# Designing a minibinder against a DUF4252 domain-containing protein

Target, a DUF4252 domain-containing protein: MKRTFQCFLLTLLLSACNNELPVQKDMVFHVNRQLLSEEACINSSALFGIYPPRNWFPAADSSQLWKQLQASSKQEIIGLFKPDSVNCLMLVMAFPDADSLLFREMISNPSAYYNADSIWASVQSGAFQYNGFSIQQIILQKDELSVFKLFFSDNQGVTELNLMLPKTVDQDIMKVVESTIGSVFHINH

Starting binder: KNYEDLTPEEQEKVFDLYLLFNFWQAQNPKKKTKEEWDELEKYVFEKIDKGEITFEELMEILEK

The predicted pose of the binder on its target:
Amino acid sequence: MKRTFQCFLLTLLLSACNNELPVQKDMVFHVNRQLLSEEACINSSALFGIYPPRNWFPAADSSQLWKQLQASSKQEIIGLFKPDSVNCLMLVMAFPDADSLLFREMISNPSAYYNADSIWASVQSGAFQYNGFSIQQIILQKDELSVFKLFFSDNQGVTELNLMLPKTVDQDIMKVVESTIGSVFHINH
Amino acid sequence: KNYEDLTPEEQEKVFDLYLLFNFWQAQNPKKKTKEEWDELEKYVFEKIDKGEITFEELMEILEK
């Protein structure tokens, strides 16, 4: 059973769900900067930064994987990071189309959008506030895979984070992921 | 499945092909029905495991 992984993420989602009030609950991430890269991944169009995990290495934008992942999505890939020995992937993407009908459908009813009963065994969503961002989170789960989609919004734009994690990640990987998410920052002018 | 019989380079390519499939599916969930997805997964995963599919061939199948 993946109690730590699922319990941590379900707790984050449940604590972000307020049924009647528009007020979003602030979230807290435990950030260990020793687990993070010294270089941030920057979406300059949204004045957004995030630190990838220290041992997750950037892929070149000329690589086959980058090119094919880019071809799979209308969103522009800003950064692609992979560890050597675990089937995990981090994508940071520009999301300039936050007003699109498709985005609004996805956020307002993720279960219908992703066909939860058809393909994904679980579709979970939540909204919360952190560090001046409004964050929409969608978690898609199958037997062997979890996909975490986080949309970070402020008055400068929207950045999309995709984390693809295998079913059986240990607690150390989840601490790294928590630290990376909690490392988001605004670029000041 | 014979994943352990692959070279390290082949194993990395198998991982990347699986990641690509799952990412495309997550970005384009409405492009196919459940039955279409189930049949496609069965066909594609067998090809990936045997090293019989390239990135370009996978994208052609997904986009058909």
């Amino acid at each position: 059973m993946k109690r730590t992984f699922q319990c941590f993420l379900l707790t984050l989602l449940l604590s972000a769900c307020n049924n009647e009030l528009p007020v979003q609950k602030d979230m807290v991430f435990h950030v260990n900067r020793q687990l993070l890269s010294e270089e941030a991944c920057i979406n300059s169009s949204a004045l957004f930064g995030i630190y990838p995990p220290r041992n997750w290495f950037p892929a070149a934008d000329s690589s086959q994987l980058w090119k094919q992942l880019q071809a799979s999505s209308k969103q522009e890939i800003i950064g692609l990071f992979k560890p050597d020995s675990v089937n995990c992937l981090m994508l940071v993407m520009a999301f300039p189309d936050a007003d699109s009908l498709l985005f609004r459908e996805m956020i307002s009813n993720p279960s219908a959008y992703y066909n939860a009963d058809s393909i994904w065994a679980s579709v979970q969503s939540g909204a919360f506030q952190y560090n001046g961002f409004s964050i929409q989170q969608i978690i898609l789960q199958k037997d062997e895979l979890s996909v975490f989609k986080l949309f970070f919004s402020d008055n400068q734009g929207v950045t999309e984070l995709n984390l693809m994690l295998p079913k059986t990640v240990d607690q150390d990987i989840m601490k790294v992921v928590e630290s990376t998410i909690g490392s988001v920052f605004h670029i000041n002018h | 499945k014979n994943y352990e019989d692959l070279t390290p380079e082949e194993q990395e390519k198998v991982f990347d092909l699986y990641l690509l499939f799952n990412f495309w599916q997550a970005q384009n969930p409405k492009k196919k029905t459940k039955e279409e997805w189930d049949e496609l997964e069965k066909y594609v995963f067998e090809k990936i495991d045997k090293g019989e599919i390239t990135f370009e061939e996978l994208m052609e199948i997904l986009e058909k």

All structures and binding changes here are computed predictions, unconfirmed by measurement.

## The loop after helix 1, and helix 3

What the N28Y+F55Q mutant does to predicted binding is reduce it, so the starting binder remains the baseline, the best design so far. Binder Tyr28 keeps Asn28's hydrogen bond to the backbone of target Ser72 and adds packing there. Binder Gln55, like Phe55, lies against target Gln64 and Gln68. Losing the aromatic ring at 55 may cost nonpolar burial, but either replacement could be responsible.

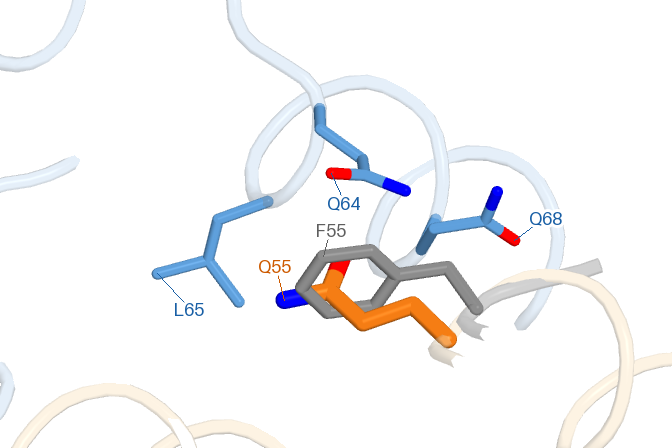
F55Q beside target Gln64, Leu65 and Gln68, with the old side chain gray, the new one orange and target residues blue. Dashes in these pictures mark polar contacts in a single prediction; the text follows the consensus of the predictions, so the two can differ.

## The end of helix 1 and its neighbors

After Q25R+A26E, the binder shows a predicted loss in affinity. Binder Glu26 gains a salt bridge to target Lys149, but binder Gln27 loses its hydrogen bonds to that lysine and target Ser73. Where binder Gln25 hydrogen-bonds to target Lys142, Arg25 brings a like charge close, and repulsion may contribute to the loss.

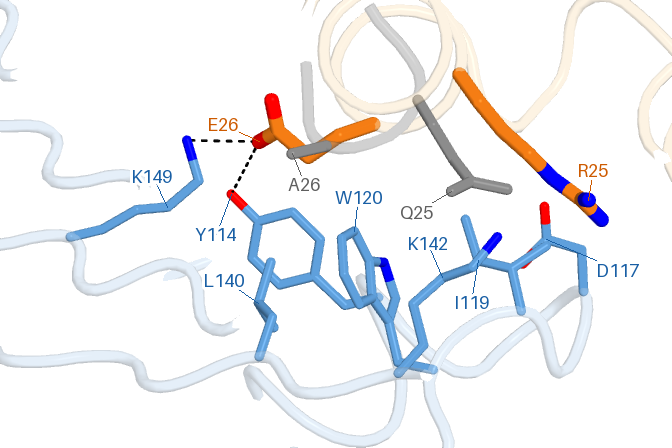
Q25R+A26E near target Ile119, Trp120, Lys142 and Lys149.

When you put A26Q into the binder, predicted affinity rises, and this mutant becomes the baseline. Binder Ala26 rests only on target Trp120. Gln26 keeps that contact, reaches target Val147 and hydrogen-bonds to target Lys149 and Asn162. The longer, neutral side chain seems to fill spare room while satisfying polar partners, though binder Gln27 and Asn28 give up hydrogen bonds.

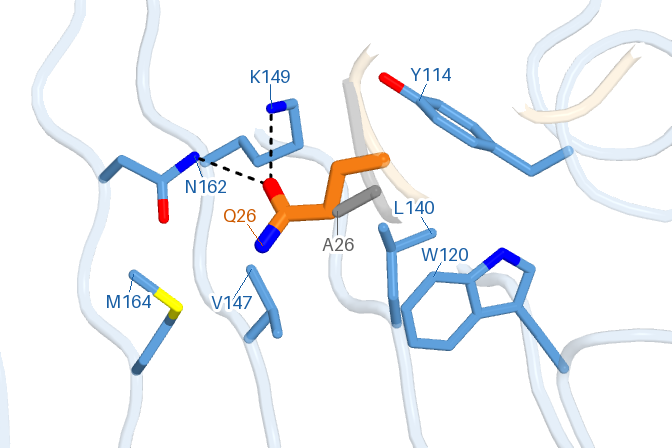
A26Q among target Trp120, Val147, Lys149 and Asn162.

Should the binder carry Q27E+E56D, its affinity is expected to fall sharply. It docks differently: binder residue 27 leaves target Ser72 and Ser73 for Asn87, while binder residue 56, in helix 3, trades a hydrogen bond with target Gln64 for contact with Ile119. The pair alone cannot show which replacement drives the move.

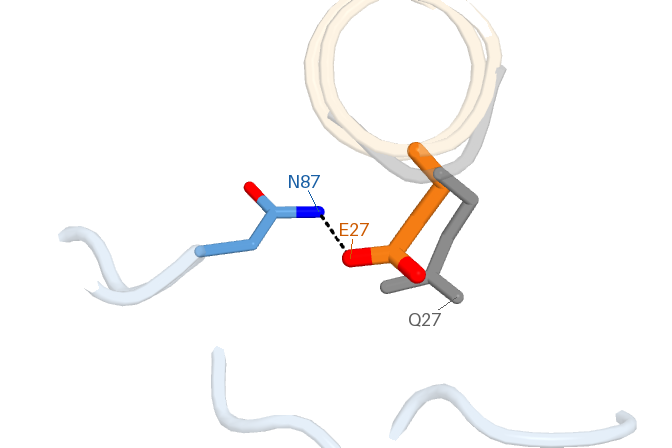
Q27E near target Asn87, with the old binder laid onto the new pose.

N28W is predicted to render the binder far less potent at binding than the baseline. In the binder's loop, Asn28 only grazes target Ser72, and Trp28 merely brushes target Glu144 in a different binding arrangement. The bulky indole may fit the loop poorly, but such faint contacts do not explain the loss.

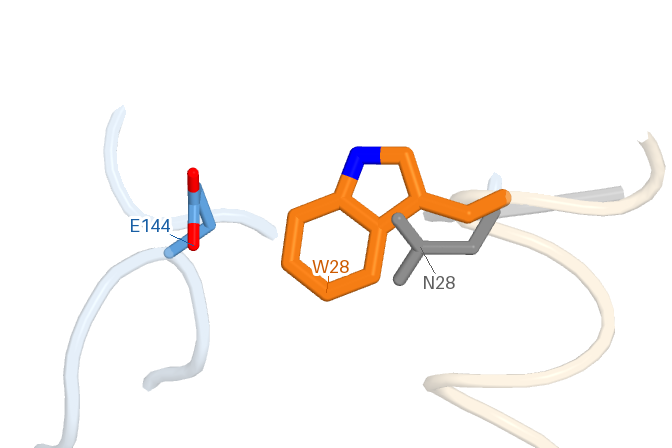
N28W near target Glu144, with the old binder overlaid on the new pose.

What F23T does to modelled binding is reduce it greatly. Binder Phe23, in helix 1, nestles among target Leu69, Ser72, Ser73, Leu91, Met93 and Met164. Thr23 retains only Leu69, and the binder shifts. A small polar side chain apparently cannot fill this largely hydrophobic pocket.

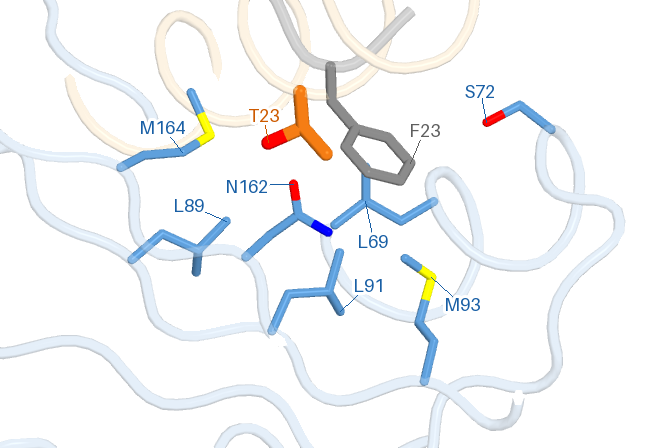
F23T facing target Leu69, Leu91, Met93 and Met164.

After Q26L, the binder shows about the same predicted affinity as the baseline, which keeps Gln26. Binder Leu26 gives up the hydrogen bonds to target Lys149 and Asn162 but packs more broadly, against target Tyr114, Trp120, Leu140, Val147 and Lys149. Added nonpolar contact plausibly offsets the lost polar bonds.

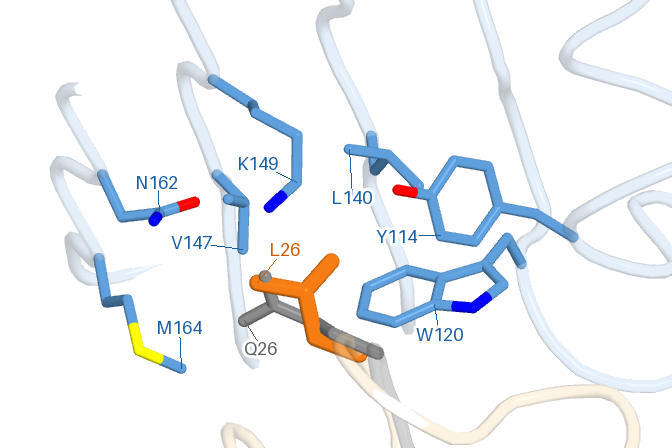
Q26L among target Tyr114, Trp120, Leu140, Val147 and Lys149.

When you put Q25P into the binder, predicted affinity falls steeply. Binder Gln25 hydrogen-bonds to target Lys142 in the baseline, whereas the mutant cannot be placed reliably on the target. Proline lacks a backbone amide hydrogen and probably distorts helix 1.

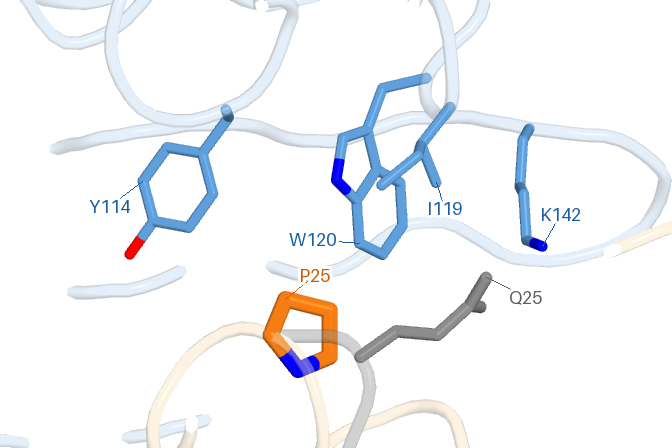
Q25P laid onto the earlier design's pose, near target Ile119, Trp120 and Lys142.

Should the binder carry Q27E alone, its computed affinity falls far below the baseline's. Binder residue 27 again abandons target Ser72 and Ser73 and hydrogen-bonds to target Asn87 in a rearranged complex, so E56D is not needed for this disruption. Because glutamate and glutamine are similar in shape, the negative charge is the likely cause.

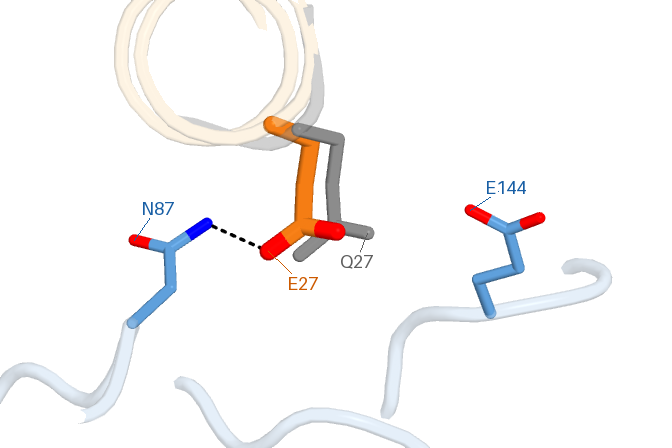
Q27E near target Asn87 and Glu144, with the old binder laid onto the new pose.

Q26F is modelled to make the binder much less potent at binding. Binder Phe26 loses glutamine's hydrogen bonds and touches the same target residues as Leu26, so those contacts alone do not explain the drop. Binder Phe23 and Gln27 both lose contact with target Ser72, suggesting that the large, rigid ring unsettles the helix.

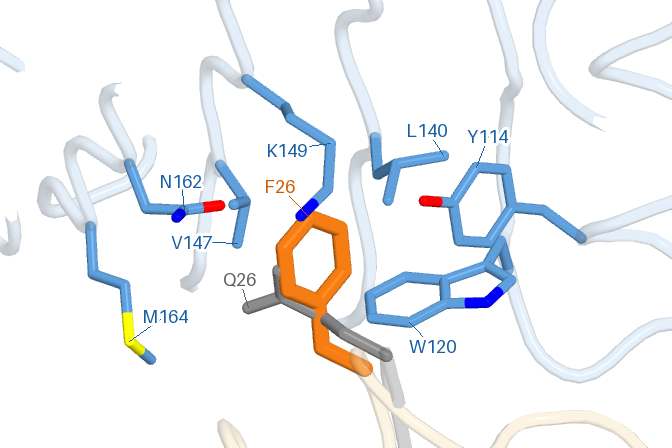
Q26F among target Tyr114, Trp120, Leu140, Val147 and Lys149.

## Along helix 1 and the flanking helices

What the F15Y+Q26D mutant does to predicted binding is weaken it severely. The binder adopts another orientation, with its residue 15 moving from target Asn87 to Ser73, Gln75 and Met93. Binder Asp26 leaves the site beside target Trp120 for a salt bridge with target Lys82. A short, charged side chain may suit the original site poorly, though its effect is not isolated.

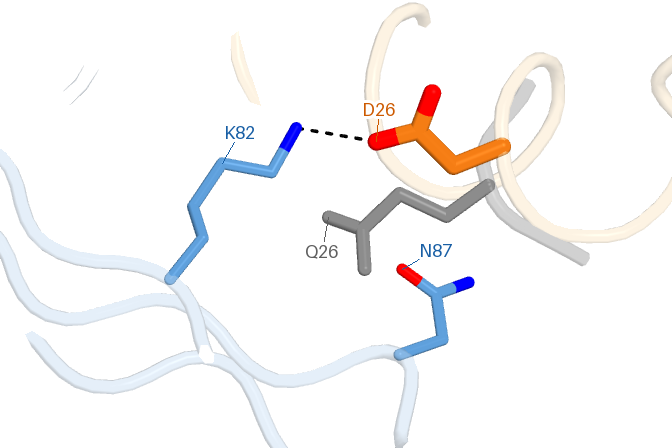
Q26D near target Lys82 and Asn87, with the old binder overlaid on the new pose.

After F15M, the binder shows a computed loss in affinity relative to the baseline. Binder Phe15 lies against target Asn87, but in the altered complex Met15 meets target Leu69, Leu91 and Met93, the pocket otherwise filled by binder Phe23. A flat phenyl ring at 15 may help hold helix 1 in register better than flexible methionine.

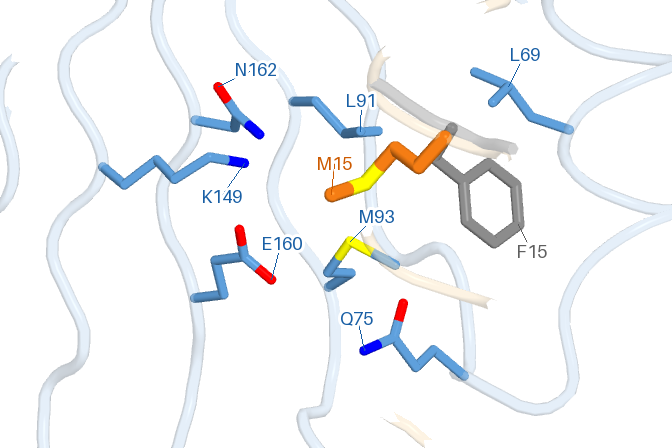
F15M near target Leu69, Leu91 and Met93, with the old binder laid onto the new pose.

When you put Q26K+K30R into the binder, predicted affinity drops sharply, and no dependable bound structure emerges. In the baseline, binder Gln26 hydrogen-bonds to target Lys149, and binder Lys30, in the loop, leans on target Tyr113. Lys26 might repel Lys149, but K30R could also contribute.

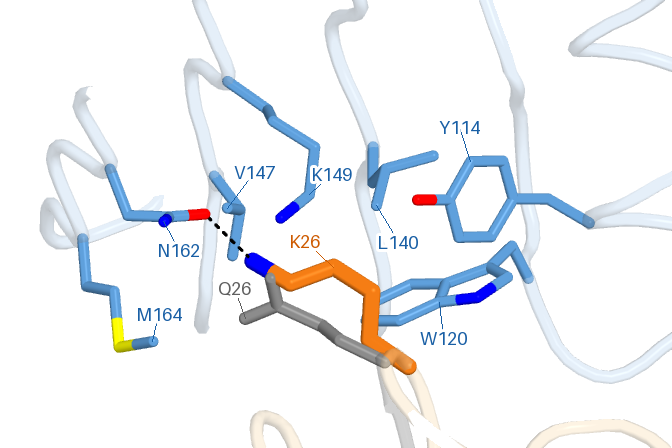
Q26K with target Trp120, Val147, Lys149 and Asn162.

Should the binder carry M59S, its affinity is expected to hold roughly steady, and the baseline keeps Met59. In binder helix 3, Met59's packing against target Gln68 gives way to a hydrogen bond from Ser59 to the same residue. This polar partner appears to accept either kind of contact.

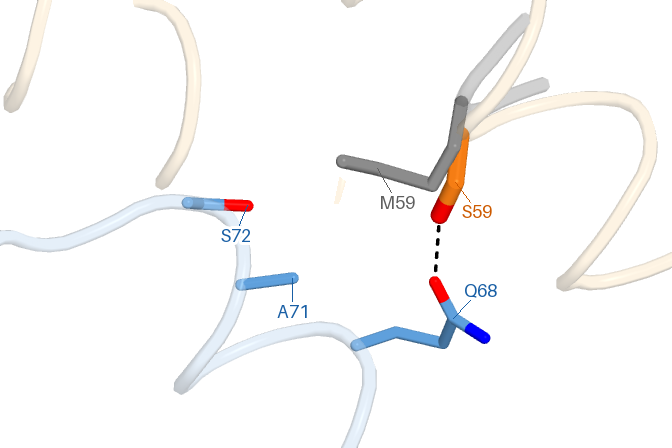
M59S beside target Gln68, Ala71 and Ser72.

F15I+W37L is predicted to leave the binder far less potent at binding. The binder sits differently, and its residue 15 leaves target Asn87 to skim the surface around target Gln75 and Met93. In binder helix 2, Trp37 rests on target Ile119, whereas Leu37 finds no stable partner. Losing either aromatic ring could undermine the original fit.

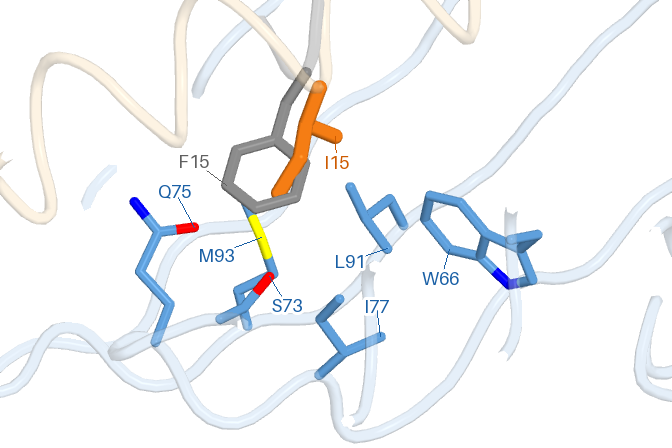
F15I near target Trp66, Gln75, Ile77 and Met93, with the old binder overlaid on the new pose.

What L19F+Q25F does to predicted binding is improve it, making this mutant the baseline. Binder Leu19 touches target Met164, and Phe19 extends that contact to target Asn87, Cys88 and Leu89. Binder Phe25 exchanges glutamine's hydrogen bond to target Lys142 for packing against target Ile119, Trp120 and Lys142. Both rings in helix 1 plausibly bury more nonpolar surface, but neither can be credited separately.

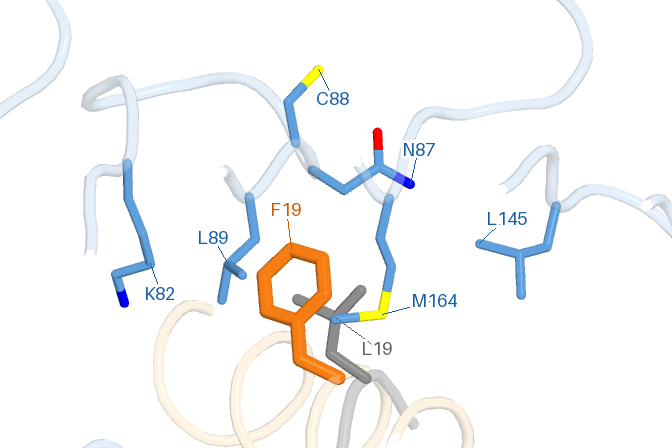
L19F beside target Asn87, Cys88, Leu89 and Met164.

## The whole interface

The best design carries L19F+Q25F+A26Q. It is predicted to bind far better than the starting binder, with a confidently modelled interface.

Final binder: KNYEDLTPEEQEKVFDLYFLFNFWFQQNPKKKTKEEWDELEKYVFEKIDKGEITFEELMEILEK

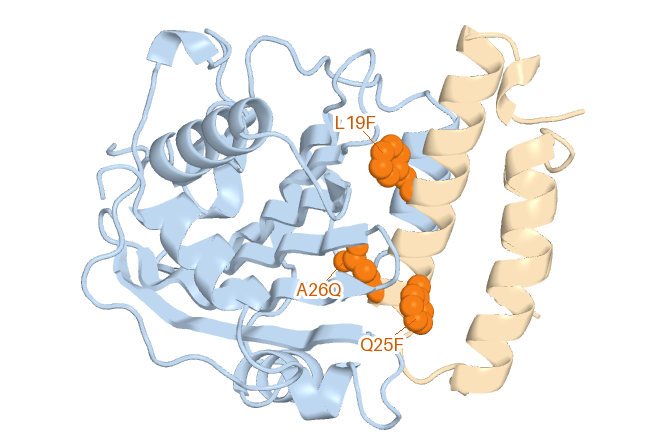
The final complex, with the target pale blue, the binder pale orange and side chains that differ from the start as orange spheres.

The predictions favor an aromatic-rich helix 1 on the binder: Phe23 in the pocket of target Leu69, Leu91, Met93 and Met164, Phe15 against target Asn87, and Phe19 with Phe25, tested only together, reaching target Leu89 and Trp120 respectively. Binder position 26 suits a medium-sized, uncharged side chain, either glutamine for hydrogen bonds or leucine for packing. Neutral Gln27 and small Asn28 are worth keeping in the binder, while its position 59 accepts methionine or serine.

The predictions disfavor binder methionine at 15, threonine at 23, proline at 25, phenylalanine at 26, glutamate at 27 and tryptophan at 28. Less conclusively, paired replacements argue against charges at binder positions 25 and 26, and against removing the rings of binder Trp37 and Phe55.